Biochemist: Our target is a CENP-V/GFA domain-containing protein from Pseudomonadota: MIANTSLPLRGACECGACTFEVHASPKARFRCHCQICQAFNNKPFADVVAVRAKDVLLKNAGNISFAKYRPPPNFNRGVCRTCGKPVVEVAGVGSFKVMFIPASNFELPDRLPPVRVDIFYHRRVQDMHDSLPKYSGYFASELAVGKLIMAGL

The starting design is a 94-residue minibinder: GLTFTDRDFIVTFLIMPIETIADKKGVDPDEYAKEVIKKYFENGGIKYLLKLLDEVLEIVLNSPDYSEEEKKEEKKEEEEYKKKLEKILKKLKQ

In silico complex, binder last:
């Protein structure tokens, strides 16, 4: 398996209108089972990588519509204006902004790191049958993501 | 291998609380983060940050996603979370 050898990592929304490049190797990846992530992604959970926003180049960014929904989590969630599907989500302040990008939006998902944790697991609509750590509740989930971001960014 | 400052701790572990509170207040999250960092250094360090956790919890628990039983569980877990954050900060400052 080849990791960290071929940057940038490229991807797009489902229809291809909003493309991006990631100029650092993502190390943080998690599944979020919260109800907002289920609805936003139209999936049982969101499978996302976390990267510093400074390392992401969004192409055609004017075609991304951002909105915040409700806590938790209160990310600034971006959809493609053409297809209505997820592109990226943004959180953070100042120079420390993080983008969460659906793993399925990457051209070559095999180059992504493995999933590290499940969060908001108390909201799951299906059990995960792996041995990964699983965090239920708001604070346990936030702590797990914070530790993951600190270690990988 | 990096020096980890109190500022880095705040923006890493309080990223969601800061954004959530700023949104509720209708203020720019970047400006609110500066205020948080300033008050942290002026007004009591980690104790000020722990008060922000009470504030964010109230916002979160008012969402339609939480039953009354779940609210009780999150309030019980908040005290353990506060202790874990204090431990992380102490380790990072050594």
């Amino acid at each position: 398996m080849i990791a960290n050898t071929s940057l940038p990592l490229r991807g797009a929304c489902e229809c291809g209108a909003c493309t991006f490049e990631v100029h650092a190797s993502p190390k943080a990846r998690f599944r979020c089972h919260c109800q907002i992530c289920q609805a936003f992604n139209n999936k049982p959970f969101a499978d996302v990588v976390a990267v510093r926003a400074k390392d992401v180049l969004l192409k055609n960014a004017g075609n991304i519509s951002f909105a915040k929904y409700r806590p938790p989590p209160n990310f600034n969630r971006g959809v493609c204006r053409t297809c209505g599907k997820p592109v990226v989500e943004v959180a953070g302040v100042g120079s420390f902004k993080v983008m969460f990008i659906p793993a399925s939006n990457f051209e070559l998902p095999d180059r992504l790191p493995p999933v590290r944790v499940d969060i908001f697991y108390h909201r799951r609509v299906q059990d995960m049958h792996d041995s990964l750590p699983k965090y239920s509740g708001y604070f346990a989930s936030e702590l797990a993501v914070g530790k993951l971001i600190m270690a990988g960014l | 291998g990096l020096t980890f400052t109190d500022r880095d701790f705040i923006v890493t572990f309080l990223i969601m609380p800061i954004e959530t509170i700023a949104d509720k207040k209708g203020v720019d999250p970047d400006e609110y983060a500066k205020e948080v960092i300033k008050k942290y250094f002026e007004n009591g360090g980690i104790k000020y940050l722990l008060k922000l956790l009470d504030e964010v919890l109230e916002i979160v628990l008012n969402s339609p996603d939480y039953s009354e039983e779940e609210k009780k569980e999150e309030k019980k877990e908040e005290e353990e979370y506060k202790k874990k954050l204090e431990k992380i900060l102490k380790k990072l400052k050594q």

How does it sit?

Structural biologist: All the structures and binding effects we discuss are computed, not measured. The binder's first helix lies across target residues including Gly92, Phe96, Leu143 and Met150, while its second meets Val93. Its third and fourth helices gather around the target's Tyr138 and Phe139.

Biochemist: We compare each variant with the parent sequence, meaning the best design so far. Binder Tyr81, in helix 4, rests against target Phe139 and Leu143. What is expected of Y81K?

Structural biologist: Binding is likely impaired. Lysine still reaches Phe139 but loses Leu143, and a charged, flexible chain probably covers this hydrophobic patch poorly.

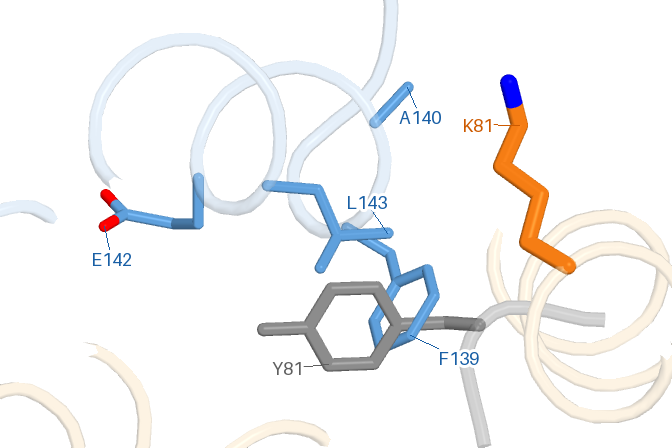
Y81K near target Phe139 and Leu143, with the old side chain gray, the new one orange and target residues blue. Each close-up shows one of several predicted models, with close polar atoms joined by dashes; only those that persist from model to model count as bonds in the text.

Biochemist: Tyr66, in a binder loop, touches target Pro72. Y66M: keep or toss?

Structural biologist: Keep; predicted binding improves, so this becomes the parent sequence. Methionine only grazes target Arg123, but the pose shifts. Binder Thr20 and Val56 engage target Tyr138, while binder Asp23 loses its salt bridge to Lys68. The benefit may come from that repositioning.

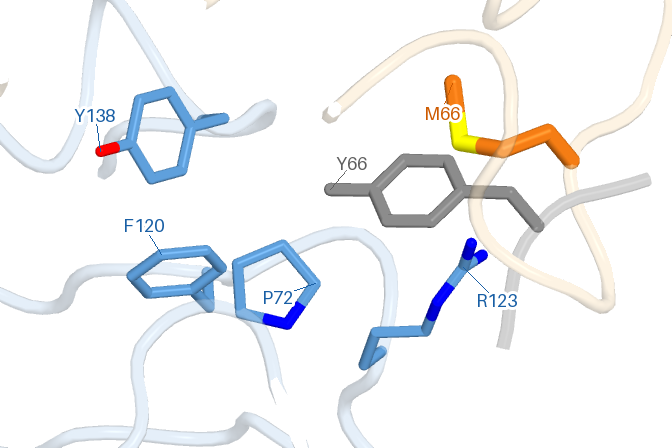
Y66M with target Pro72, Arg123 and Tyr138.

Biochemist: Ile59, in binder helix 3, has no steady target contact. Is I59Y a stronger binder or a weaker one?

Structural biologist: A weaker one, by prediction. Tyrosine merely brushes target Pro71, and binder Thr20 loses its hydrogen bond to Tyr138. The ring seems to offer little in return for its bulk.

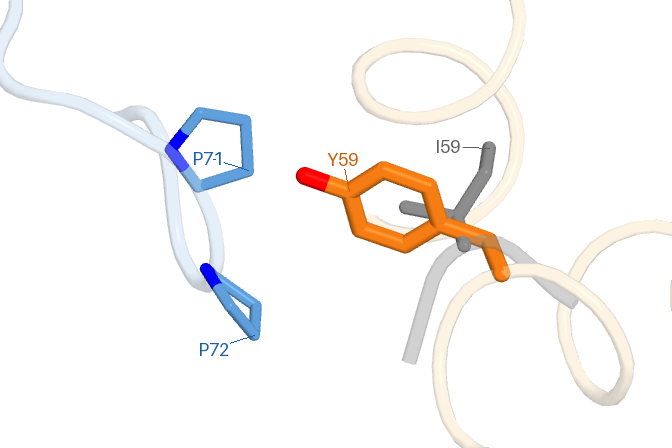
I59Y beside target Pro71 and Pro72.

Biochemist: Neighboring Val60 contacts target Tyr138. True or false: with V60M, the binder no longer binds as well?

Structural biologist: True, it is predicted to bind less well. Methionine reaches both Tyr138 and Phe139, but binder Glu74 loses a hydrogen bond to Phe139's backbone, and binder Asp30 its salt bridge to Lys97. The longer chain may unsettle the fit.

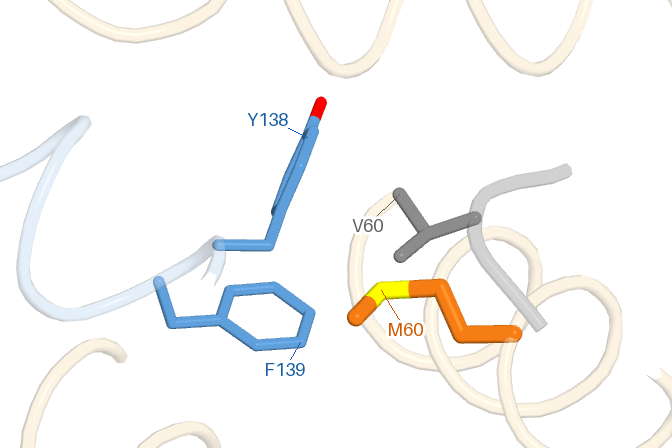
V60M beside target Tyr138 and Phe139.

Biochemist: Thr20, in binder helix 1, hydrogen-bonds to target Tyr138. Does T20F give better affinity?

Structural biologist: No, about equal predicted affinity, so threonine stays. The ring lies against target Pro72, Pro73 and Tyr138, perhaps making up for the lost hydrogen bond.

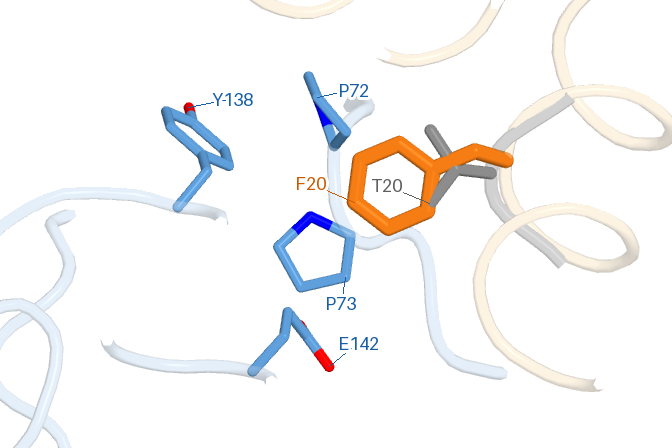
T20F with target Pro72, Pro73 and Tyr138.

Biochemist: Binder Ile15, in helix 1, touches target Phe96, and binder Glu77, in helix 4, touches Ala140. What is the outlook for I15K/E77Y?

Structural biologist: Binding is expected to be greatly impaired. The pose shifts, with Lys15 scarcely reaching target Gly92 and Glu142, and Tyr77 meeting target His122, Ser136 and Gly137. Trading a hydrophobic contact for a charge could be costly, but we can't separate the two mutations.

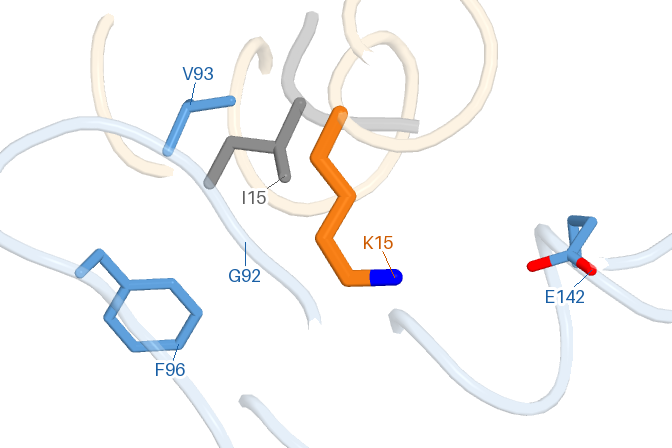
I15K with target Gly92, Phe96 and Glu142.

Biochemist: Back to binder Tyr81, against target Phe139 and Leu143. Keep or toss Y81L?

Structural biologist: Either; predicted binding is about the same, and the parent sequence keeps tyrosine. Leucine holds both contacts. Taken with the lysine result, that suggests hydrophobic coverage matters here more than a ring or hydroxyl.

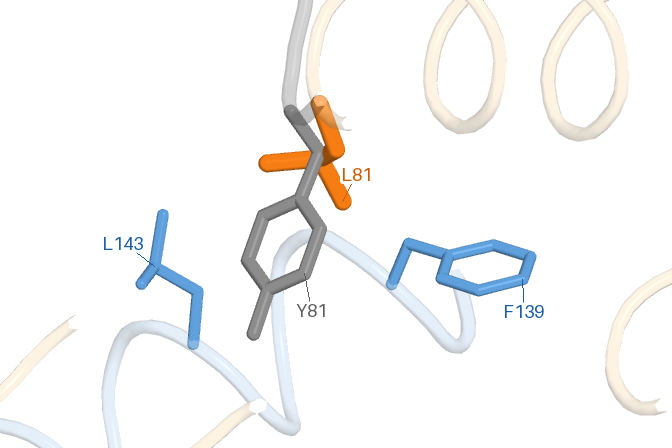
Y81L beside target Phe139 and Leu143.

Biochemist: Asp8, in binder helix 1, has no steady contact. Glu74, in helix 4, touches target Gly137 and Tyr138 and hydrogen-bonds to the backbone of Tyr138 and Phe139. Is D8V/E74F stronger or weaker?

Structural biologist: A stronger binder, as modelled, and both mutations carry forward. In a shifted pose, Val8 nestles among target Leu143, Gly146, Lys147 and Met150, while Phe74 meets target Pro72, Tyr138 and Phe139. Both replace a carboxylate with a nonpolar group, which plausibly suits these largely hydrophobic surfaces, though neither can take the credit alone.

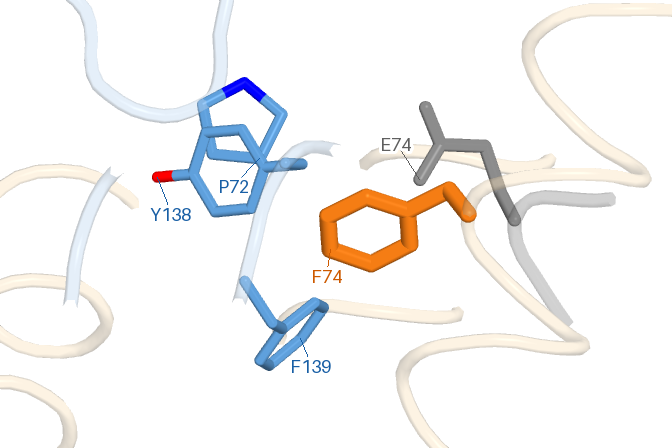
E74F with target Pro72, Tyr138 and Phe139, the old binder overlaid on the new pose.

Biochemist: Thr12, in binder helix 1, now touches target Glu142. True or false: T12M weakens binding?

Structural biologist: False; it is predicted to bind about as well. Methionine contacts target Gly146 instead, apparently an even exchange, so threonine stays.

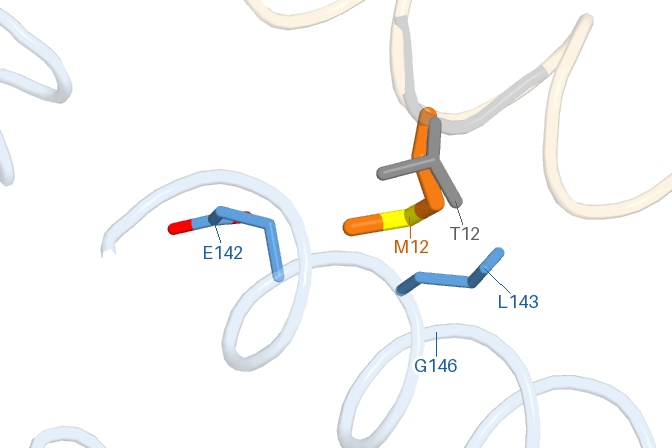
T12M near target Glu142 and Gly146.

Biochemist: Next door, binder Phe13 sits against target Phe139, Glu142 and Leu143. Does F13V improve affinity?

Structural biologist: No, predicted affinity is far poorer. Valine makes no steady target contact. It is hydrophobic, but probably too short to span the gap the ring fills.

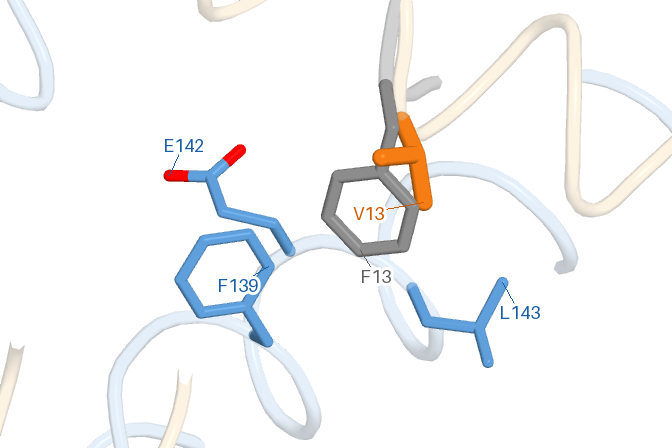
F13V with target Phe139, Glu142 and Leu143.

Biochemist: And what is expected if that same phenylalanine grows, in F13W?

Structural biologist: Binding is likely much impaired. Tryptophan retains Phe139 and Glu142 but exchanges Leu143 for target Tyr138. With both a smaller and a larger residue faring badly, I infer a need for a close shape match.

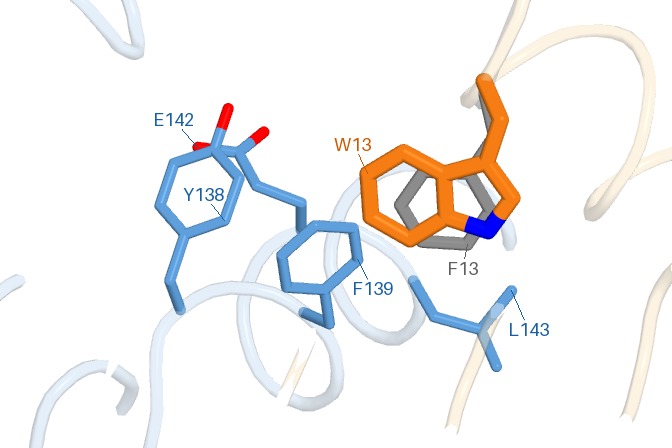
F13W among target Tyr138, Phe139, Glu142 and Leu143.

Biochemist: Phe9, also in binder helix 1, leans on target Leu143. F9M: keep or toss?

Structural biologist: Keep; computed binding improves, and it joins the parent sequence. Methionine still touches Leu143. Binder Thr5 gains a hydrogen bond to target Lys147, while binder Phe13 loses Leu143. A flexible chain may let the helix settle better.

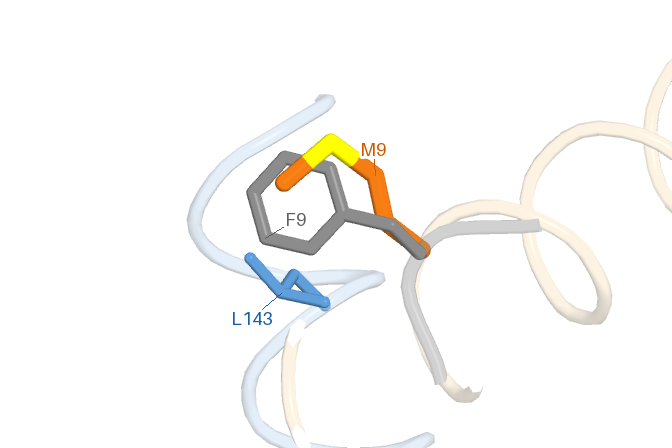
F9M beside target Leu143.

Biochemist: Binder Thr12 still touches target Glu142. Is T12H a stronger binder or a weaker one?

Structural biologist: A weaker one, in the predictions. Histidine hydrogen-bonds to Glu142's side chain and backbone and touches target Gly146. However, binder Glu77 loses its Tyr138 contact and its hydrogen bond to Ala140's backbone, so the local gain may cost fit elsewhere.

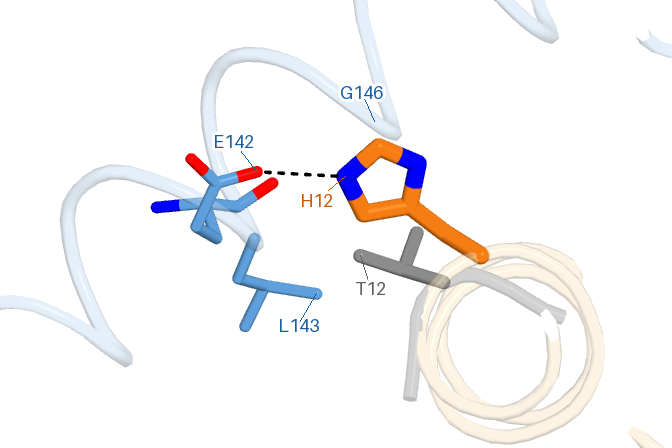
T12H near target Glu142 and Gly146.

Biochemist: True or false: with T12K, facing that same glutamate, the binder no longer binds as well?

Structural biologist: False; modelled binding is comparable, and threonine remains. Lysine forms a salt bridge with Glu142, but the cost of pulling water off both charges may cancel the benefit.

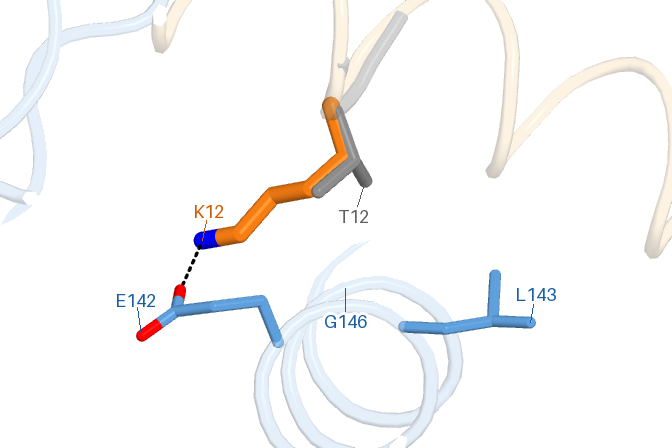
T12K with target Glu142, Leu143 and Gly146.

Biochemist: Pro29, in binder helix 2, just brushes target Val93. Does P29Y give better affinity?

Structural biologist: No, computed affinity is about equal, so proline stays. Tyrosine rests on Val93 and hydrogen-bonds to target Lys68. The contacts don't explain why that brings no gain.

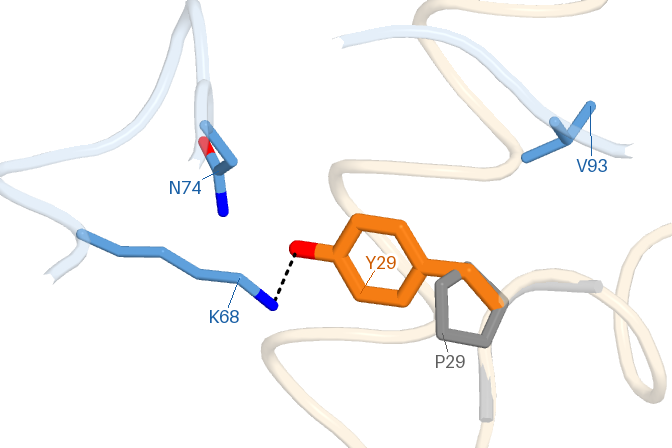
P29Y with target Lys68, Asn74 and Val93.

Biochemist: Asp23, in binder helix 1, currently has a salt bridge to target Lys68 and touches Asn74. What is the expected outcome of D23Y?

Structural biologist: Likely comparable to the parent sequence, which stands. Tyrosine lies against target Lys68, Pro71 and Asn74, and that broader contact may offset the missing charge pair.

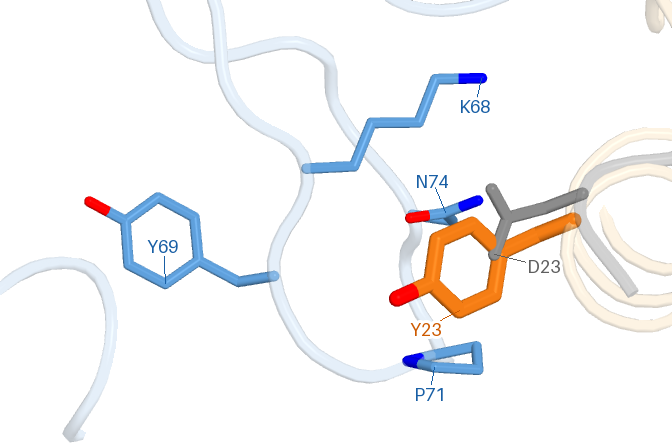
D23Y beside target Lys68, Pro71 and Asn74.

Biochemist: Which design comes out best overall?

Structural biologist: The D8V/F9M/Y66M/E74F variant, which ranks far above the start and has a confidently predicted interface: GLTFTDRVMIVTFLIMPIETIADKKGVDPDEYAKEVIKKYFENGGIKYLLKLLDEVLEIVLNSPDMSEEEKKEFKKEEEEYKKKLEKILKKLKQ

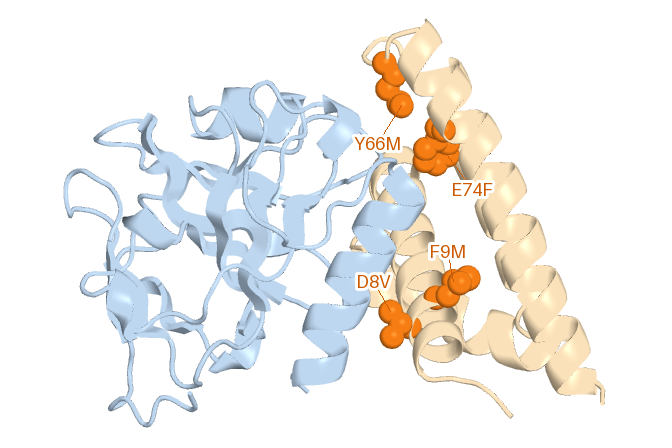
The final complex, with the target pale blue, the binder pale orange and side chains that differ from the start as orange spheres.

Biochemist: So what does this target want from a binder?

Structural biologist: The predictions favor well-fitted hydrophobic side chains. On binder helix 1, that means valine at 8 and methionine at 9 against the target helix bearing Leu143, with Val11 and Ile15 covering target Phe96. Around the target's Tyr138 and Phe139, they favor phenylalanine at binder positions 13 and 74, compact valine at 60, and tyrosine or leucine at 81. Positions 8 and 74 are supported only as a pair. In the binder loop, methionine is preferred to tyrosine at 66.

Polar contacts border this surface, including binder Thr5 with target Lys147, and binder Glu77 with the target backbone from Tyr138 to Ala140. Binder positions 20, 23 and 29 accept the aromatic residues tried, and 12 accepts methionine or lysine, all without clear gain.

The predictions argue most strongly against shrinking or enlarging binder Phe13 and against the I15K/E77Y combination. They also disfavor lysine at 81, histidine at 12, and added bulk at 59 or 60. A new contact needs to be weighed against what it displaces across the rest of the interface.